Q: How does a nanobody grip a surface where oily and aromatic side chains lie among lysines and exposed polar groups? That is the problem posed by uL23c, a large ribosomal subunit protein from red algae.

The target is: MSKNKIKFLSDIVKKPLLTDKSTQLLEENQYCFKIQKNVRKPDIKQAIEYLFNVKVVSINIMNLPPKKHSVGKFIGRKPIYKKAIIKIKDGNSINLFPEN

The starting nanobody is: QVQLVESGGGLVQPGGSLRLSCAASGFTFSSYSRLLLGWFRQAPGQGLEAVAAIYVPINYLYYADSVKGRFTISRDNSKNTLYLQMNSLRAEDTAVYYCAAKIYSDSYGSSTKQYWGQGTLVTVSS

Computed backbone of the complex, before any changes:
């Protein structure tokens, strides 16, 4: 895999989303990630499979609300990021959250 | 052979600071696209606790709730060294601190490899 492709895939996934709801999804082998806008499901699948050495079974994508940001009367709109709920193959796991 | 060697531990008073270093040899941080680097600690009679980590491909930083705002993880690829800056130390931070590296293989069929340092003792006491 070329360095340009690796950079592209790495830029798709921003961070895991760790909420009470997303933590419950872990029991069903589903992981929530903040992802870049304007990406297609095949690209997200390839990114997750590359980054974490797992097989992706399904992907659900949804919009995230824009982050509030203002400096007085000068307001820049931040890019709209998306949330992906990713189910991975049984027997695979993603361990970015350290545990005992 | 891969080695991780921690240094910078010692005795410090509450409220003090220490900077831990973890020098890596046998691999370079820049050689791997997918590298998880972290600090773990084990207090006497306790299990192993993750303190802070960096997942290199996406620059994801993790901190345990107990250390957020006080500890900072960083790395220097040119020195092949991982750091933990520990500020505002408390007695509860007393533990053996371990450096760890997890390397995700680029080859299909290979598992991840995980490496640990020997640990460095940090004691926070009056």
């Amino acid at each position: 895999m070329s360095k340009n492709k690796i950079k592209f895939l790495s830029d798709i996934v921003k961070k895991p989303l760790l909420t009470d709801k997303s933590t419950q999804l872990l029991e069903e082998n589903q992981y929530c990630f903040k992802i870049q806008k304007n990406v297609r499901k095949p690209d997200i699948k390839q990114a997750i499979e590359y980054l974490f050495n797992v097989k992706v079974v399904s992907i659900n994508i949804m919009n995230l609300p824009p982050k509030k940001h203002s400096v007085g009367k000068f307001i820049g709109r931040k890019p709209i990021y998306k949330k992906a709920i990713i189910k991975i193959k049984d027997g695979n796991s993603i361990n970015l959250f350290p545990e005992n | 052979q891969v080695q991780l060697v921690e240094s910078g531990g010692g005795l410090v008073q509450p409220g003090g600071s220490l900077r831990l270093s973890c020098a890596a040899s046998g691999f370079t941080f820049s050689s791997y696209s997918r590298l998880l680097l972290g600090w773990f600690r084990q207090a006497p009679g306790q299990g192993l606790e993750a303190v802070a980590a960096i997942y290199v491909p996406i620059n994801y930083l993790y901190y345990a709730d107990s250390v957020k705002g006080r500890f900072t993880i960083s790395r220097d690829n040119s020195k092949n060294t991982l750091y933990l800056q520990m500020n505002s130390l408390r007695a509860e931070d007393t533990a053996v601190y371990y450096c760890a590296a997890k390397i995700y293989s680029d080859s299909y069929g290979s598992s991840t490899k995980q490496y640990w340092g020997q640990g460095t003792l940090v004691t926070v006491s009056s």

A: It has to cover the oily parts without stranding polar groups that need partners. Every structure here is computed, and the binding outcomes come from those models rather than from measurement. Numbering is sequential along each chain, with no antibody scheme.

Q: Take L36→I + Y104→F. In the binder's loops, L36 of CDR1 rests on target L96, and Y104 of CDR3 on target F52. Does binding improve?

A: No, predicted binding declines, and no reliable pose emerges. Both changes are mild, so leucine's shape or tyrosine's hydroxyl may matter. The start remains the baseline.

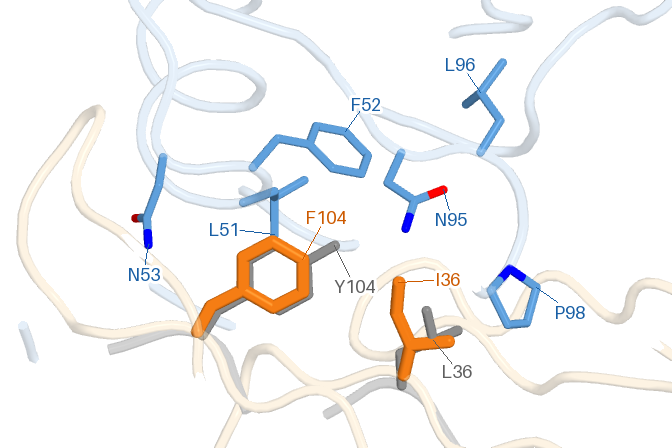
L36→I + Y104→F near target F52 and L96, with old side chains gray, new ones orange and target residues blue. The close-ups each come from a single predicted structure, whose polar contacts are dashed; the description keeps to bonds found in a majority of the models.

Q: Binder R34 lies against target Y50 and L51, hydrogen-bonding to the Y50 backbone and N53. Binder S105 bonds to N53 through its backbone. Say whether R34→F + L36→F + Y104→L + S105→Q raises binding.

A: It doesn't; it lowers predicted binding, and the placement is uncertain. Phenylalanine cannot make arginine's hydrogen bonds, which is one possible cause.

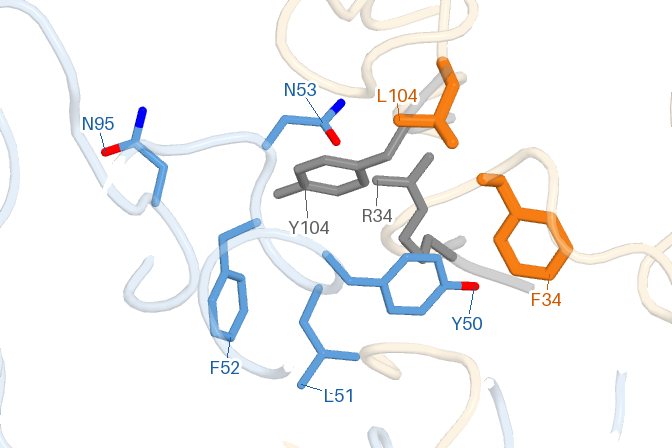
R34→F and Y104→L on the earlier pose, near target Y50, F52 and N53.

Q: Y62→T + Y104→S replaces the rings touching target F97 and F52. Is binding poorer, as a colleague guesses?

A: Yes, it is predicted to be poorer. No dependable pose appears, perhaps because two aromatic contacts shrink at once.

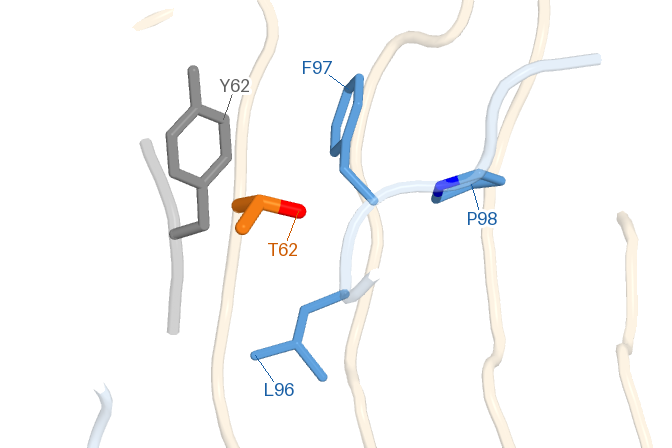
Y62→T beside target L96, F97 and P98.

Q: In CDR2, Y55 bonds to the target's L51 backbone and touches F52 and L96, P57 meets target L51, and Y60 covers target K15 and P16. What is the impact of R34→K + Y55→G + P57→T + Y60→R?

A: Negative, by prediction, with the new contacts unresolved. Glycine can supply neither Y55's ring nor its hydroxyl, though the other changes may contribute.

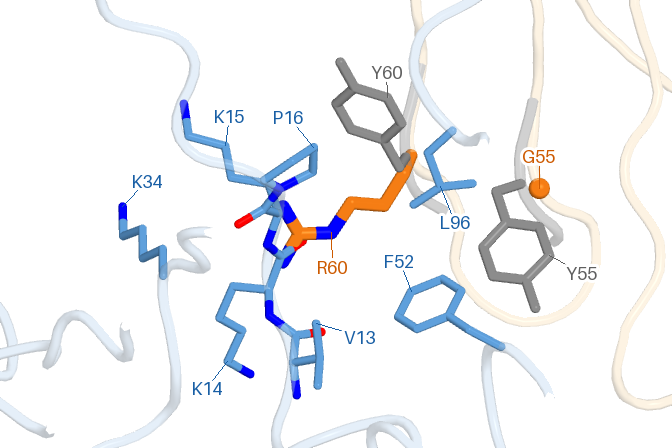
Y55→G and Y60→R on the earlier pose, near target K15, P16, F52 and L96.

Q: Binder Y62 touches target F97, and Y108 lies against target K55. How does Y62→N + Y108→I compare with the baseline?

A: It far outperforms it in predicted affinity and becomes the baseline. N62 still meets F97, while I108 only grazes target E49 and N53. Elsewhere, binder Y32 gains target I6 and K7, and framework A50 gains F97. Smaller side chains may let the whole nanobody settle better, but neither change can be credited alone.

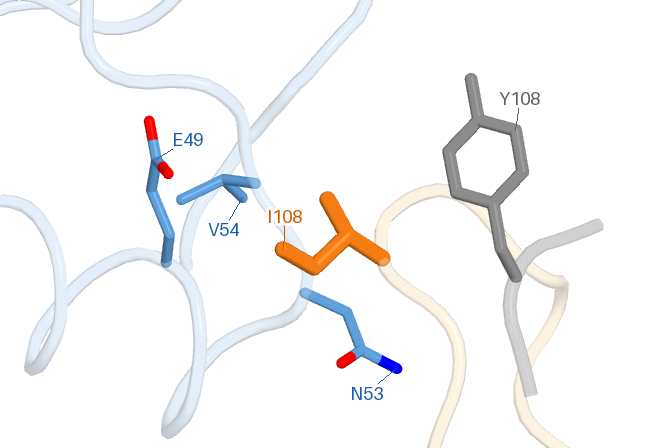
Y108→I near target E49, N53 and V54, with the old binder laid onto the new pose.

Q: Binder Y32 now covers target I6, K7 and S10, P57 meets L51, and binder S107 and I108 brush N53. Does Y32→N + P57→S + S107→Q + I108→V improve binding?

A: No, predicted binding declines sharply, with no trustworthy pose. Small polar residues at 32 and 57 probably cover the target's helices less well.

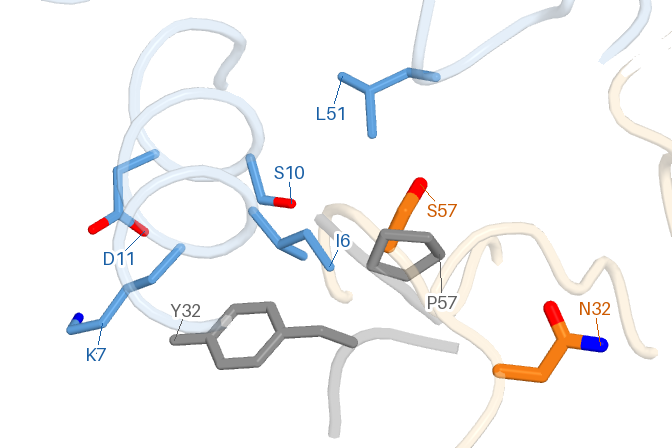
Y32→N and P57→S on the earlier pose, near target I6, K7 and L51.

Q: Binder L36 rests on target L96 and P98, and Y60 on target K15, P16 and L96. Say whether L36→N + Y60→R + S107→Y + I108→S raises binding.

A: It doesn't; computed binding falls steeply, and the pose is unsettled. An amide facing oily residues and a positive charge near a lysine are both plausible liabilities.

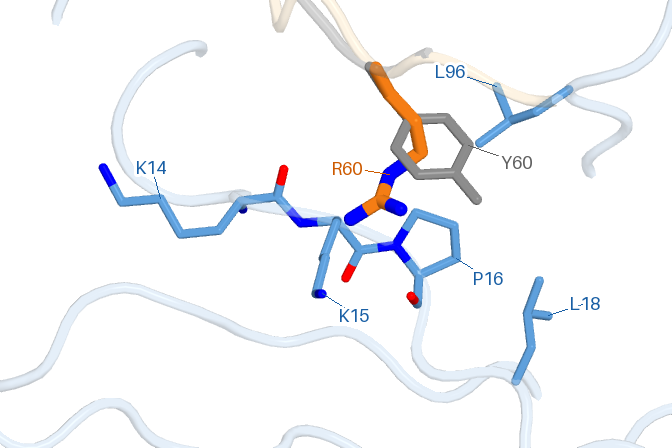
Y60→R on the earlier pose, near target K15, P16 and L96.

Q: In CDR3, S105 and T112 just reach target N53, S111 has no steady partner, and Q114 bonds to the target's E99 backbone. Is S105→G + S111→P + T112→S + Q114→Y poorer, as my colleague guesses?

A: No, it is predicted to bind more strongly, and all four changes join the baseline. The backbones of G105 and S107 now hydrogen-bond to N53, and I108 settles against it. Positions 111, 112 and 114 make no lasting contact. Glycine's flexibility or proline's stiffness may help the loop fit around N53.

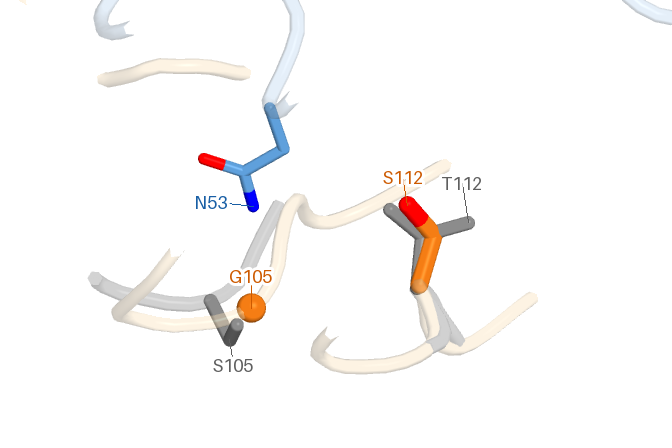
S105→G and T112→S near target N53.

Q: Binder R34 and Y55 bond to the target backbone at Y50 and L51. What is the impact of R34→Y + Y55→W?

A: Strongly negative, the prediction suggests, with no convincing pose. Both replacements can donate hydrogen bonds, but their bulky rings probably put the donors in the wrong places.

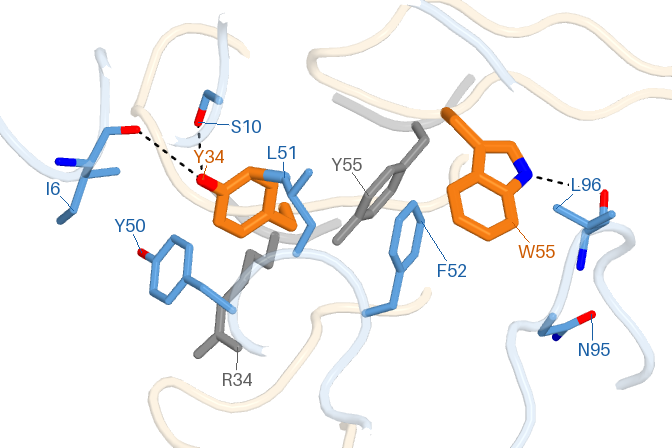
R34→Y + Y55→W near target Y50, L51, F52 and L96.

Q: Binder Y32 lies on target I6, K7 and S10, while D106 has no regular partner. How does Y32→G + D106→G compare?

A: It falls far short in modelled affinity. G32 only skims target I6 and Y50, and G106 skims N53. Losing the ring against the helix is the likelier cause, although another glycine could also loosen CDR3.

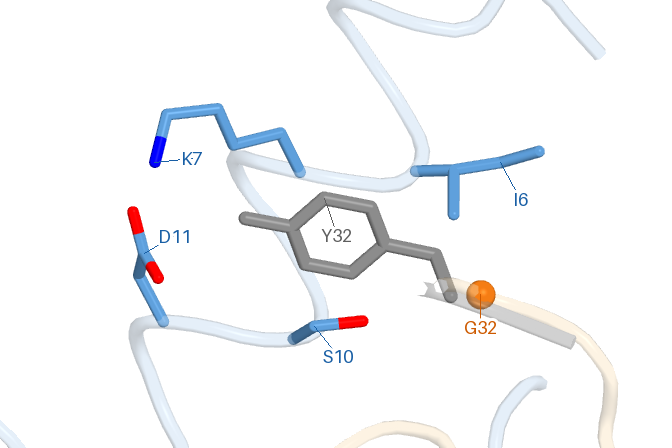
Y32→G beside target I6, K7 and S10.

Q: Binder Y60 covers target K15, P16 and L96, and I108 now sits against target E49, N53 and V54. Does Y60→R + I108→S improve binding?

A: No, predicted binding drops greatly, leaving the contacts uncertain. Arginine may be repelled by K15, and serine offers much less packing surface than isoleucine. Either could be responsible.

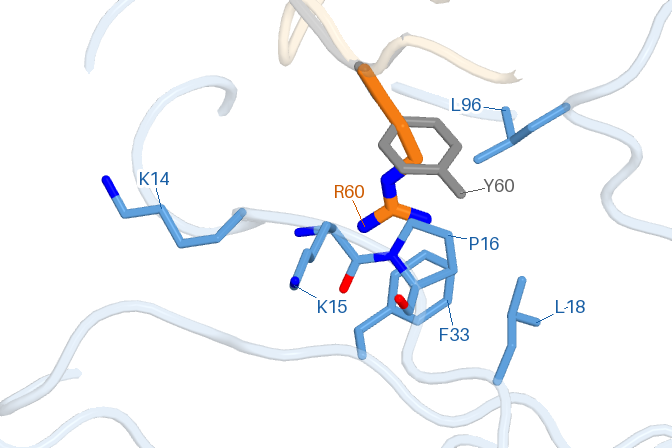
Y60→R on the earlier pose, near target K14, K15, P16 and L96.

Q: Binder N62 touches target F97, and P111 has no stable contact. Say whether Y60→R + N62→Y + I108→S + P111→Y raises binding over the baseline.

A: It doesn't; expected binding is far lower, again without a reliable pose. The added tyrosines do not rescue the changes at 60 and 108.

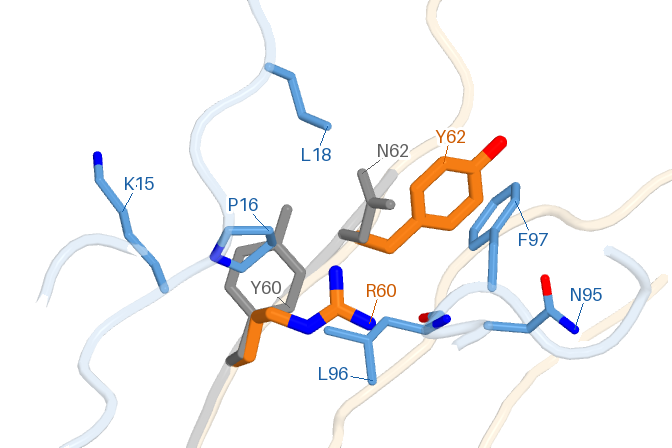
Y60→R and N62→Y on the earlier pose, near target K15, P16 and F97.

Q: Y32→E + S107→Q + I108→S + G109→L changes the ring on target I6, K7 and S10, plus three residues around target N53. Is it poorer, as my colleague guesses?

A: Yes, far poorer in the prediction. None of the four new residues holds a contact, and binder G105 loses its bond to N53. The CDR1 and CDR3 footholds both seem to give way, and glutamate finds no steady pairing with K7.

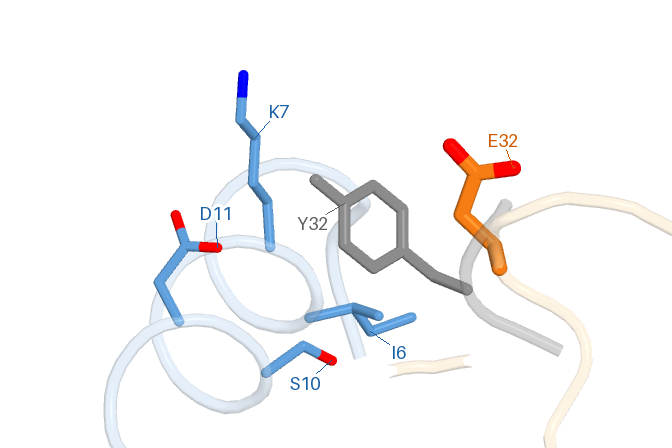
Y32→E beside target I6, K7, S10 and D11.

Q: Binder I58 nestles against target V13 and L51, while R34, Y60 and N62 reach target Y50, P16 and F97, respectively. What is the impact of R34→L + I58→M + Y60→M + N62→W?

A: Most likely very negative, as computed, with no clear placement. Oily side chains alone seem insufficient, and leucine gives up R34's hydrogen bonds.

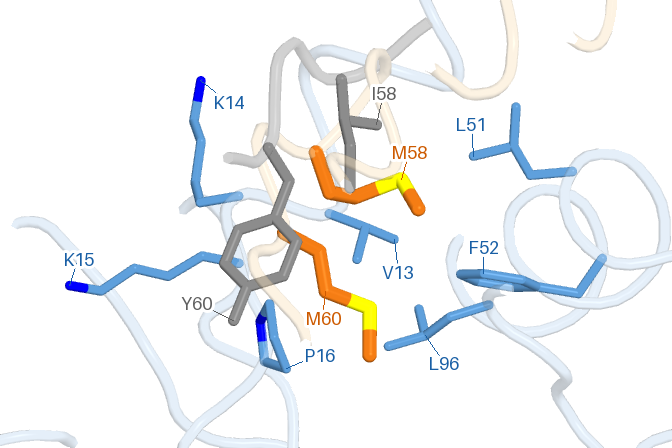
I58→M and Y60→M near target V13, K15, P16 and L51.

Q: Binder Y104 leans on target F52 and N53, and I108 on target E49, N53 and V54. How does Y104→S + I108→S compare?

A: Its predicted affinity falls far below the baseline's, and its pose is doubtful. Two serines probably remove too much packing around the hydrogen bonds to N53.

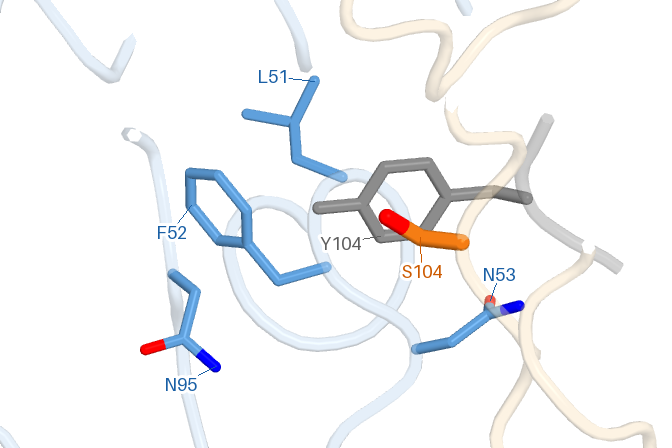
Y104→S on the earlier pose, near target F52 and N53.

Q: Binder L36 meets target L96 and P98, I58 meets target V13 and L51, and I108 and G109 border target N53. Does L36→N + I58→G + I108→S + G109→S improve binding?

A: No, modelled binding declines heavily. The new contacts cannot be trusted, but stripping out three hydrophobic side chains is a likely explanation.

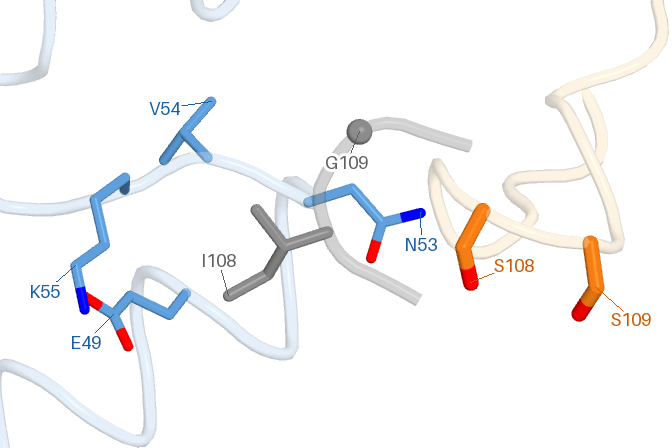
I108→S and G109→S on the earlier pose, near target E49, N53 and V54.

Q: Binder R34 bonds to target Y50 and N53, and P57 rests on target L51. Say whether R34→S + P57→I raises binding.

A: It doesn't; predicted binding is much lower, with no settled pose. Serine is probably too short to make arginine's bonds, and losing proline may reshape CDR2.

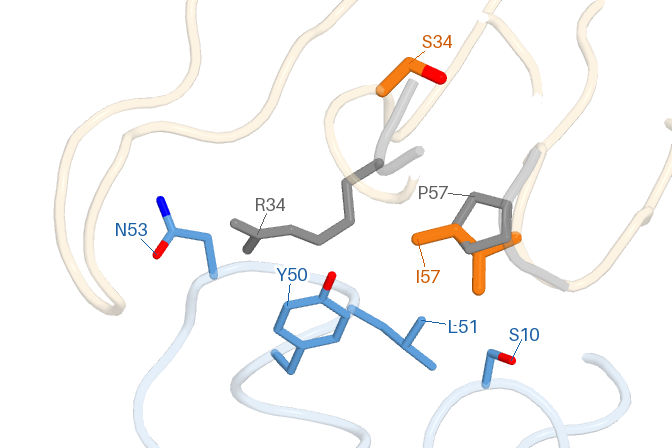
R34→S + P57→I near target Y50, L51 and N53.

Q: L36→K + I58→S + Y60→A + G105→S alters residues touching target L96, V13, P16 and N53, respectively. Is it poorer, as my colleague guesses?

A: Yes, it is predicted to be far weaker, and its placement is unreliable. Lysine brings charge to an oily patch, while the smaller residues at 58 and 60 probably leave gaps.

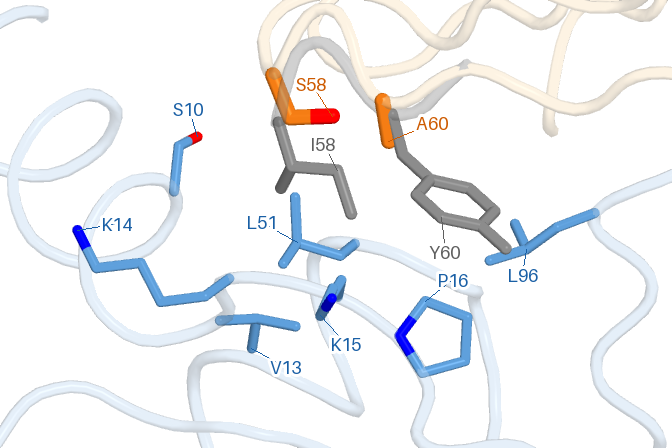
I58→S and Y60→A on the earlier pose, near target V13, P16 and L51.

Q: Which design comes out best?

A: The one carrying Y62→N + Y108→I and S105→G + S111→P + T112→S + Q114→Y. It is predicted to bind far better than the start, with a confidently modelled interface.

Its sequence is: QVQLVESGGGLVQPGGSLRLSCAASGFTFSSYSRLLLGWFRQAPGQGLEAVAAIYVPINYLNYADSVKGRFTISRDNSKNTLYLQMNSLRAEDTAVYYCAAKIYGDSIGSPSKYYWGQGTLVTVSS

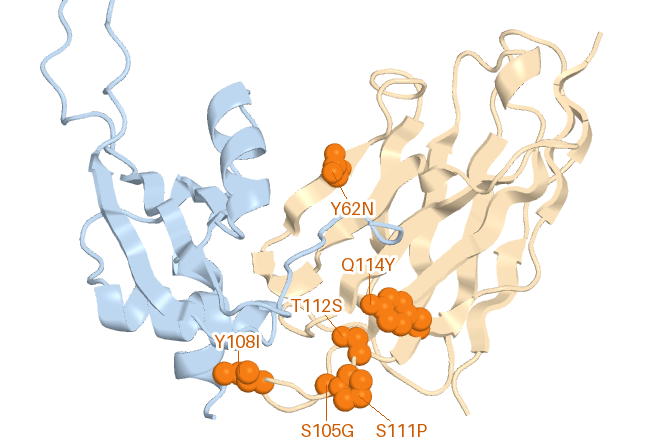
The final complex, with the target pale blue, the binder pale orange and side chains that differ from the start as orange spheres.

Q: What does this target want from a binder?

A: The predictions favor broad, closely fitted packing. That means binder Y32 on target I6, K7 and S10; binder P57 and I58 on target L51; binder Y60 on target K15 and P16; and binder L36, F40, A50 and A53 against target L96 to P98. Within that surface, they favor a long donor, R34, and an aromatic donor, Y55, reaching the target backbone.

Around target N53, they favor backbone hydrogen bonds from G105 and S107, flanked by aromatic Y104 and branched I108. Together, N62 and I108 fare better than two tyrosines.

Every variant combines changes, so individual roles remain inferences. Still, the predictions argue against replacing the binder's R34 or Y55, putting polar or charged residues at 36 or arginine at 60, and cutting positions 32, 58, 104 or 108 down to serine or glycine.